Q: The target is a VapC family toxin from a type II toxin-antitoxin system of Nitriliruptoria, with this sequence: MTLLIDTSVIMYAGGAAHPHREACRAVLQQVADGHLDAVVSTEVVQEILHRFSRGDRDIGVRMARSVLDLFGTLVPVDRAVMADATVRFRSAAELSARDALHAATCAVHGLEAIVSVDTDFDGLPDVRRVPPEALDQRH

The starting design is a 64-residue minibinder: MPRPASTPEDRQQTLRSWIGALDEHYEEYVETGEIERLRELLEILSGDPEEAEEAVERLVARAR

The two are predicted to dock like this:
Amino acid sequence: MTLLIDTSVIMYAGGAAHPHREACRAVLQQVADGHLDAVVSTEVVQEILHRFSRGDRDIGVRMARSVLDLFGTLVPVDRAVMADATVRFRSAAELSARDALHAATCAVHGLEAIVSVDTDFDGLPDVRRVPPEALDQRH
Amino acid sequence: MPRPASTPEDRQQTLRSWIGALDEHYEEYVETGEIERLRELLEILSGDPEEAEEAVERLVARAR
Repeated sequence: MTLLIDTSVIMYAGGAAHPHREACRAVLQQVADGHLDAVVSTEVVQEILHRFSRGDRDIGVRMARSVLDLFGTLVPVDRAVMADATVRFRSAAELSARDALHAATCAVHGLEAIVSVDTDFDGLPDVRRVPPEALDQRH
Repeated sequence: MPRPASTPEDRQQTLRSWIGALDEHYEEYVETGEIERLRELLEILSGDPEEAEEAVERLVARAR
């Protein structure tokens, strides 16, 4: 089963010491080791760059480059994903654009689980959120 | 002929280098007294002002 890694895992792994940080670092270590079948979408890189638009741009660039190096293939947010996201956004009034996009990414690319610290993903249709701690505790 | 940076060893080094650079950055901001910059960076990373403030307090306390 291939897992989609959310931006929150990347952000916590680079943050100050925190219970989420260690679990997120452990997930990324498993990706680096080749022991976890995981991907990120192209949206993750956009989100990183967006967050650092307000400051510390060199840190954001290094983080984005690290993601590109850690994940050999990015799952594209292409026309098919965007079309599906648009339908979901119209059909479910409570879905944010971000949630509709993540759900569409999973549906189009056959992904059933997203690894994220963010509990907002618990509401996604057809996608299960896996907290990073659930992957860390297995060893 | 160079090999693409895709081996487990290369990825492990990338992760260690990136994380180590961030940890060094936090220590430098504390040492130079750039606490507002530290708080802003940690808020960008966590997305939560309360977590960022708590992290600042912990980092400052450790530097005593």

How does it sit on the target?

A: Every structure and binding effect described here is computed, not measured. Helix 1 supplies most of the interface. Its L15 and W18 rest on a largely nonpolar patch that includes target L28, M63 and L70, while its R11 and Y26 hydrogen-bond to the target backbone. Helix 2 lies against target R51 and F52, and helix 3 reaches target Y12 and A17.

Q: Binder I19 rests against target R25, and binder L59, in helix 3, grazes target A16. Is the I19->V/L59->H variant predicted to be the better binder?

A: No, it is predicted to be far worse, with no reliable placement on the target. Valine is shorter and a poor helix former, which may matter, but the two replacements cannot be judged separately. The starting sequence remains the working design.

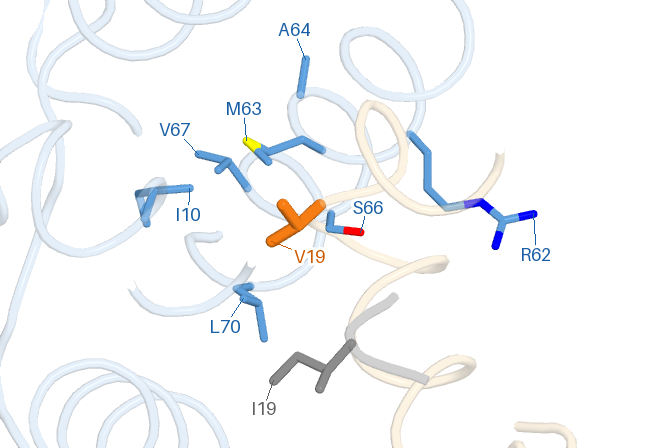
I19->V overlaid on the earlier pose near target M63, S66 and L70, with the old side chain gray, the new one orange and target residues blue. Throughout, dashed lines are the polar contacts of just the one model drawn; some don't hold up in repeat predictions, and the text doesn't count them.

Q: Binder L15 touches target L28, Q29 and L70, and binder L41, in helix 2, meets target F52, D56 and I59. Does L15->I/L41->K show enhanced predicted affinity?

A: No, it is greatly diminished, and no dependable bound structure emerges. Altered branching at 15 or a charge beside nonpolar groups at 41 could be responsible. Neither is kept.

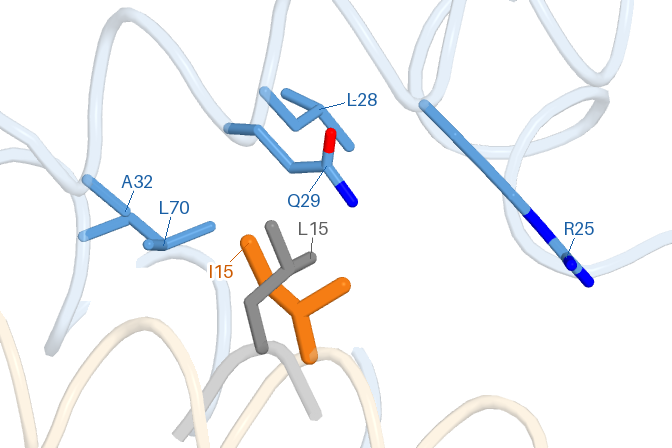
L15->I beside target L28, Q29 and L70.

Q: Returning to binder I19, against target R25, would I19->L hurt how this binder sticks?

A: No, it is predicted to help a great deal, and it enters the working design. Leucine keeps target R25 and also reaches target A13. Elsewhere, binder S17 gains a hydrogen bond to target R62, while binder Y29 loses one to target D56. Moving the side-chain branch away from the backbone probably suits both the helix and this surface.

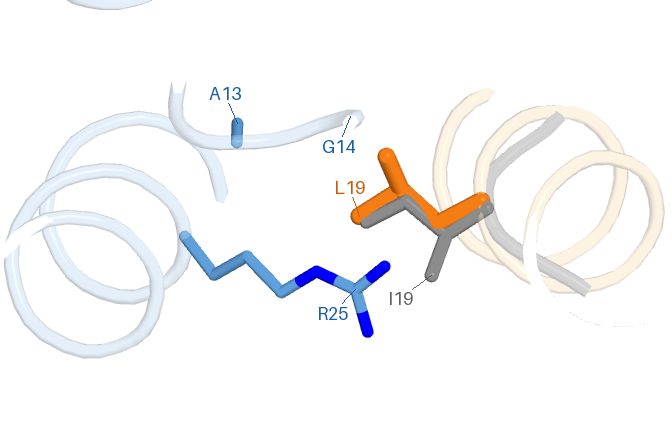
I19->L with target A13, G14 and R25.

Q: Binder H25, in helix 1, leans on target I59. Is H25->R predicted to bind better?

A: No, it is predicted to be comparable, so the working design stands. Arginine keeps that contact and forms salt bridges with target D56 and D58, while binder L41 loses target I59. Exposed charge pairs may gain little over interacting with water.

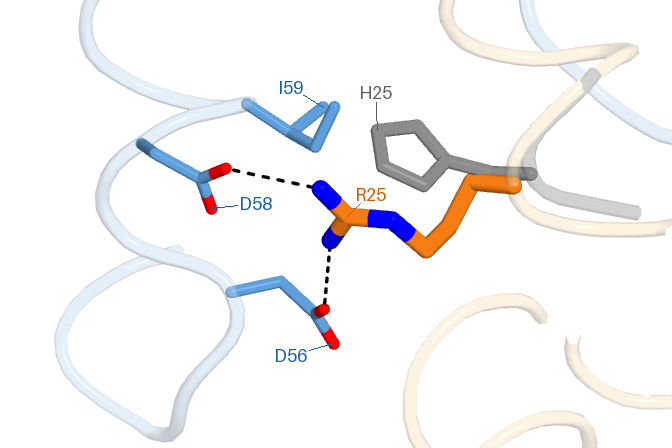
H25->R with target D56, D58 and I59.

Q: Binder W18 sits mid-helix against target I10, L28, M63 and S66. Does W18->L show enhanced affinity over the working design?

A: No, predicted affinity falls sharply, and the variant, lacking a trustworthy pose, is dropped. Leucine is also hydrophobic, but its short, forked shape may fit this site poorly.

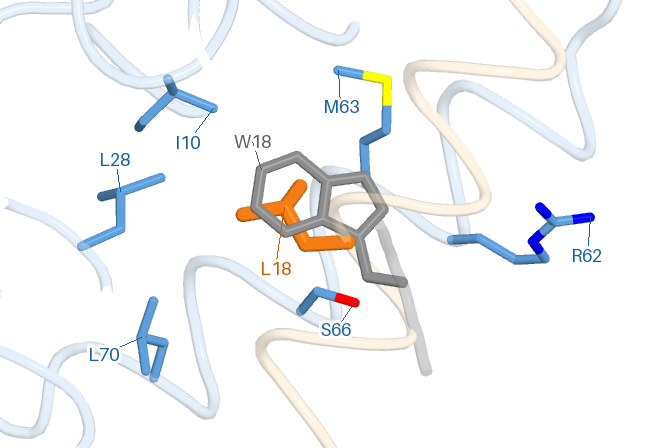
W18->L among target I10, L28, M63 and S66.

Q: Would W18->M, at that same patch, hurt binding?

A: No, it is expected to help, and it joins the working design. Methionine touches only target M63 and S66, but binder A21 now meets target R62, and binder L22 meets target I59 and M63. A flexible, unbranched chain may fit where leucine cannot, while letting the helix settle closer than tryptophan does.

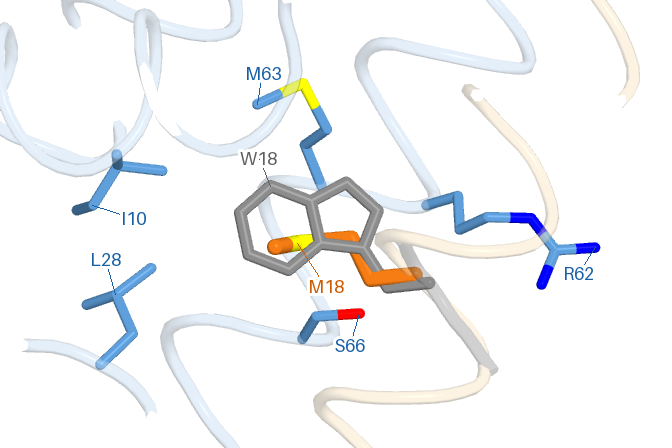
W18->M among target L28, R62, M63 and S66.

Q: Binder D23, in helix 1, now forms salt bridges with target R21 and R25. Is D23->Q predicted to be the better binder?

A: No, the prediction is about level, and aspartate stays. Glutamine only brushes target R21, while a salt bridge appears between binder R37 and target D56. The original charge pairs may contribute little, or shifts elsewhere may offset their loss.

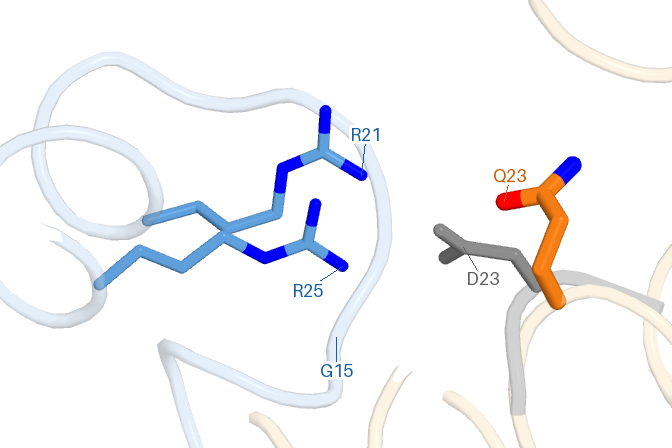
D23->Q near target G15, R21 and R25.

Q: Binder R11, early in helix 1, hydrogen-bonds to the backbone of target A32 and lies against target A32 and L70. Does R11->H enhance affinity?

A: No, computed affinity is diminished, so arginine stays. Histidine touches both residues but loses the hydrogen bond, probably because it lacks the reach. Binder L22 also loses contact with target M63.

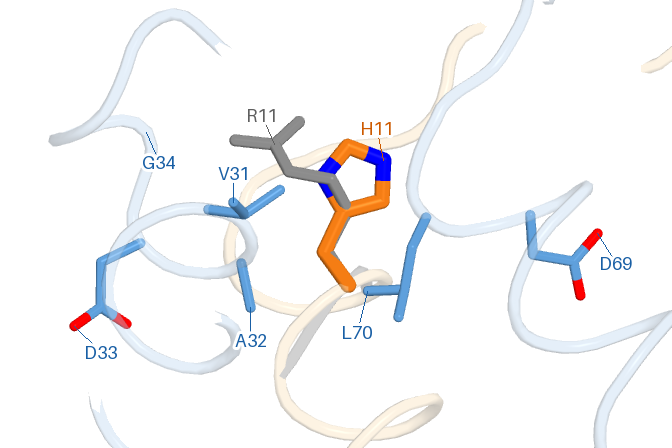
R11->H near target A32, D33 and L70.

Q: Binder L15 still nestles against target L28, Q29 and L70. Would L15->E hurt how the binder sticks?

A: Yes, it is predicted to hurt badly, leaving no convincing complex, and it is discarded. Burying a carboxylate between target leucines would likely strip away its water without offering a compensating charge.

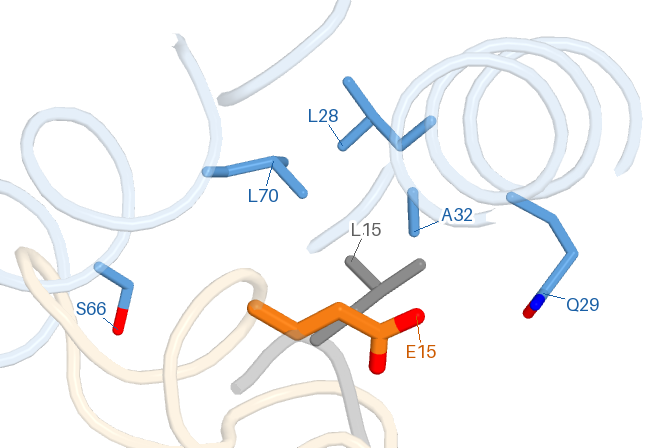
L15->E overlaid on the earlier pose, with target L28, Q29 and L70.

Q: Binder H25 touches target I59, while binder E40, in helix 2, has no lasting contact with the target. Is H25->R/E40->Q predicted to be the better binder?

A: Yes, it is predicted to be better, and both replacements carry forward. The new arginine pairs with target D56 and D58 and keeps target I59, and binder Y29 regains its hydrogen bond to target D56. Binder Q40 makes no steady contact either. Removing a negative charge might ease the approach to that acidic patch. However, H25->R alone is level in the earlier W18 background, with the same salt bridges, so neither replacement can take sole credit.

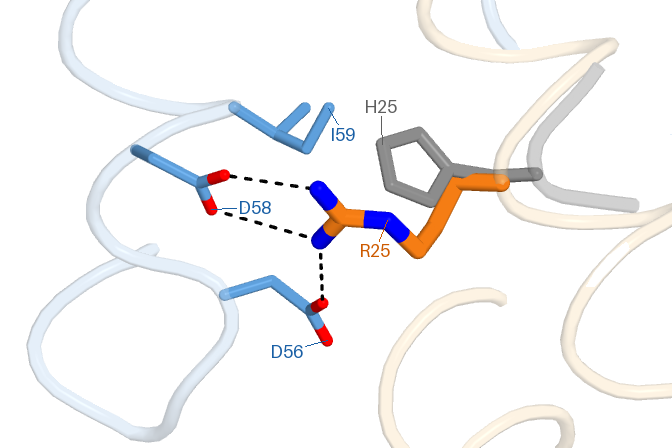
H25->R beside target D56, D58 and I59.

Q: Binder Y29, late in helix 1, now rests on target D56 and hydrogen-bonds to it. Does Y29->R show enhanced affinity?

A: No, modelled affinity is far lower, with no well-defined pose, and tyrosine stays. Although arginine could pair with aspartate, the ring's packing may matter more, or another positive charge may repel binder R25 one turn away.

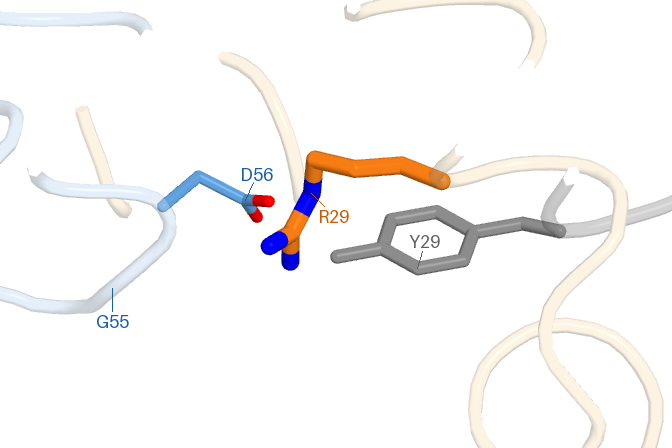
Y29->R overlaid on the earlier pose, with target G55 and D56.

Q: In helix 1, binder T14 touches target S66, and binder Y26 lies on target G15 and hydrogen-bonds to the backbone of target G14. Would T14->V/Y26->F hurt binding?

A: No, little effect is predicted, and the pair is not adopted. Valine touches target S66, D69 and L70, while phenylalanine covers target G15 and A16 without the hydrogen bond. The hydroxyl may be dispensable, though gains from valine could mask its loss.

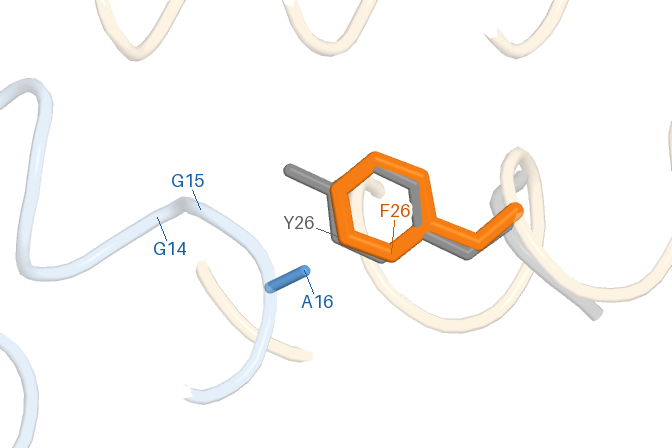
Y26->F beside target G14, G15 and A16.

Q: Binder L45, in helix 2, contacts target M11, G15 and F52, and its backbone hydrogen-bonds to target R51. Is L45->N predicted to bind better?

A: No, it is predicted to be worse, so leucine remains. Asparagine touches target M11, G14 and G15 but loses target F52 and the bond to target R51. A small polar amide is probably a poor partner for that aromatic surface.

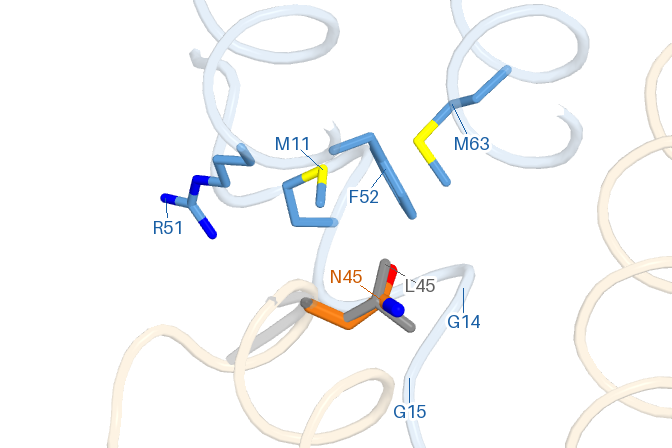
L45->N among target M11, G15, R51 and F52.

Q: Binder R11 still meets target L70 and bonds to the backbone of target A32. Does R11->E show enhanced affinity?

A: No, predicted affinity drops steeply, and the variant is set aside without a credible docked position. Glutamate cannot donate a hydrogen bond to a backbone carbonyl, and it reverses the charge near target D33. Together with the histidine result, this suggests a need for a long, positive donor.

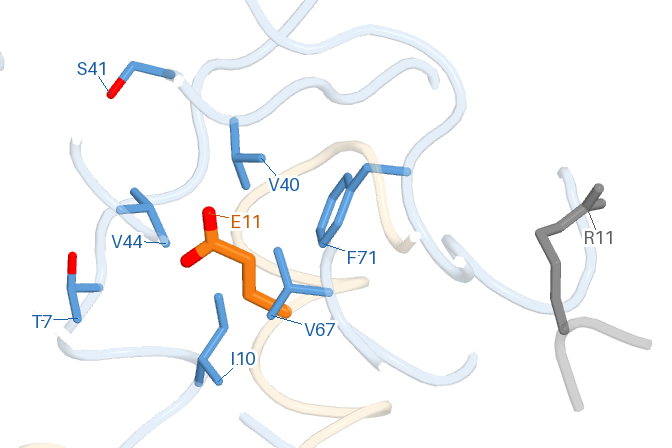
R11->E overlaid on the earlier pose, with target I10, V44, V67 and F71.

Q: Binder L22, in helix 1, sits against target G14 and I59. Would L22->D hurt how it sticks?

A: Yes, it is predicted to hurt severely, and the binder's placement becomes uncertain. Aspartate probably puts charge into a nonpolar contact and may weaken the helix too. Leucine is retained.

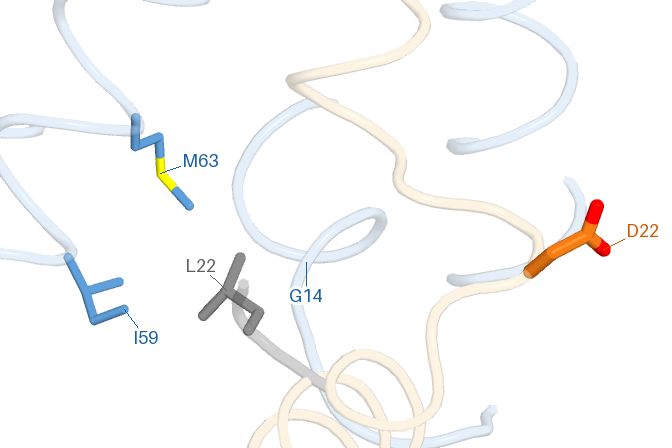
L22->D overlaid on the earlier pose, with target G14, I59 and M63.

Q: Binder L19 touches target A13 and R25. Is L19->M predicted to be the better binder?

A: No, it is predicted to be comparable, and leucine stays. Methionine keeps target R25 but not target A13, so that alanine contact is unlikely to explain leucine's advantage by itself. Unlike isoleucine and valine, neither residue branches next to the backbone, which may be what counts.

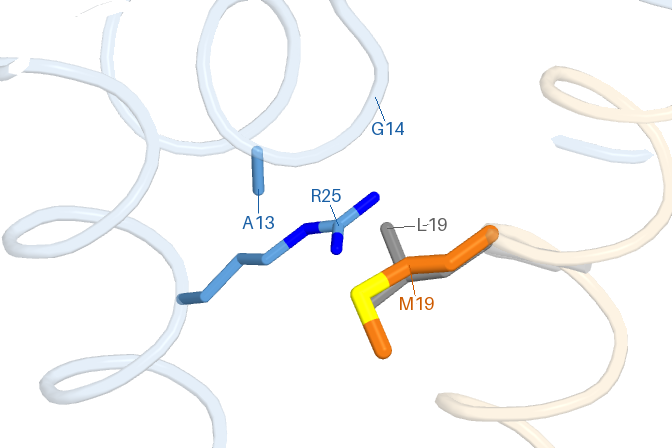
L19->M with target A13, G14 and R25.

Q: Binder P8, near the start of helix 1, only skims target A32 and D33. Does P8->I enhance affinity?

A: No, computed affinity is comparable, and proline stays. Isoleucine makes firmer contact with target D33, and binder Q12 picks up target A32. Extra packing at this polar edge seems to be worth little.

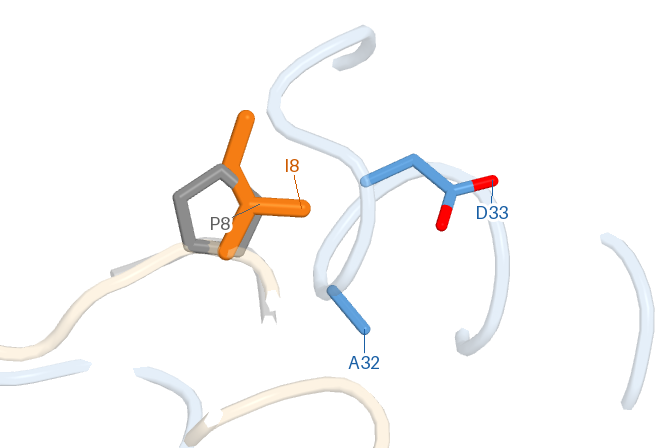
P8->I beside target A32 and D33.

Q: A turn further along, binder Q12 hydrogen-bonds to target D33. Would Q12->H hurt binding?

A: No, no real effect is expected, and the working design is unchanged. Histidine preserves the bond and adds contact with target Q29 and A32. Either polar side chain appears able to do this job.

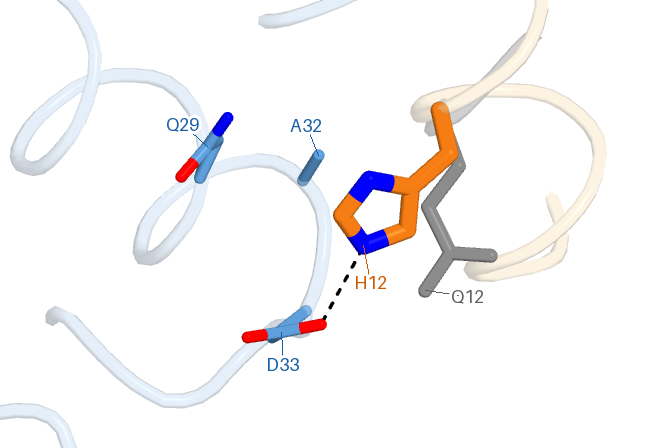
Q12->H with target Q29, A32 and D33.

Q: Binder Y26 lies over target G15 and bonds to the backbone of target G14. Is Y26->Q predicted to be the better binder?

A: No, it is predicted to be far worse and is not kept. Glutamine makes only glancing contact with target G14, G15 and A16, and helix 2 loses contacts with target R54 and M11. Since the phenylalanine-containing variant holds level, a flat ring over these glycines probably matters more than a polar tip.

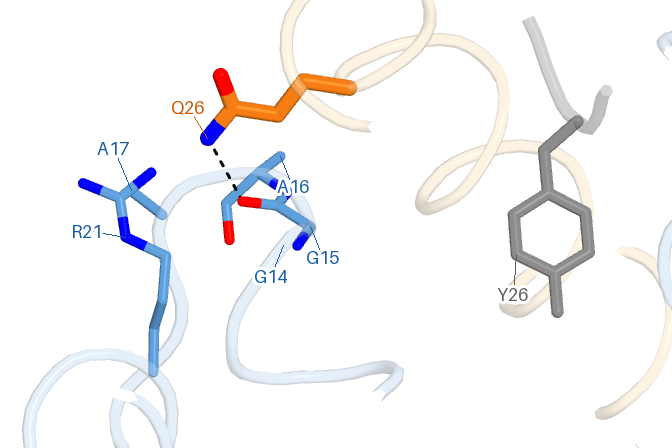
Y26->Q with the old binder overlaid on the new pose, near target G14, G15 and A16.

Q: Which design comes out best overall?

A: The one carrying W18->M/I19->L/H25->R/E40->Q, which has a confidently modelled interface and is predicted to bind far better than the start: MPRPASTPEDRQQTLRSMLGALDERYEEYVETGEIERLRQLLEILSGDPEEAEEAVERLVARAR

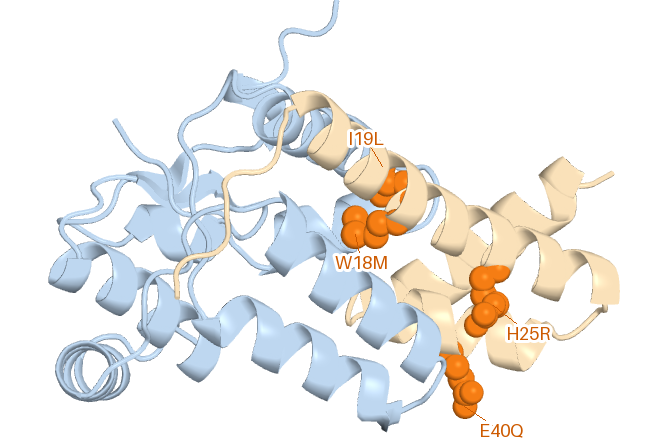
The whole final complex, with the target pale blue, the binder pale orange and side chains that differ from the start as orange spheres.

Q: What does this target want from a binder?

A: The predictions favor a helix with a carefully shaped nonpolar face. That means binder L15 against target L28, a flexible methionine at 18 against target M63 and S66, leucine or methionine at 19 beside target R25, and binder L22 against target G14 and I59. From helix 2, binder L45 extends that face to target M11 and F52.

Around this core, they favor binder R11 reaching the backbone of target A32, an aromatic ring at 26 over target G15, and binder Y29 at target D56. Binder R25 facing target D56 and D58 is favored in combination with binder Q40. Binder positions 8, 12 and 23 tolerate the replacements tried, without clear gain.

The predictions argue against acidic residues at binder positions 11, 15 and 22, histidine at 11, leucine at 18, polar amides at 26 and 45, and arginine at 29. Added contacts or salt bridges do not by themselves ensure better predicted binding, and side-chain shape in the core appears to count for more.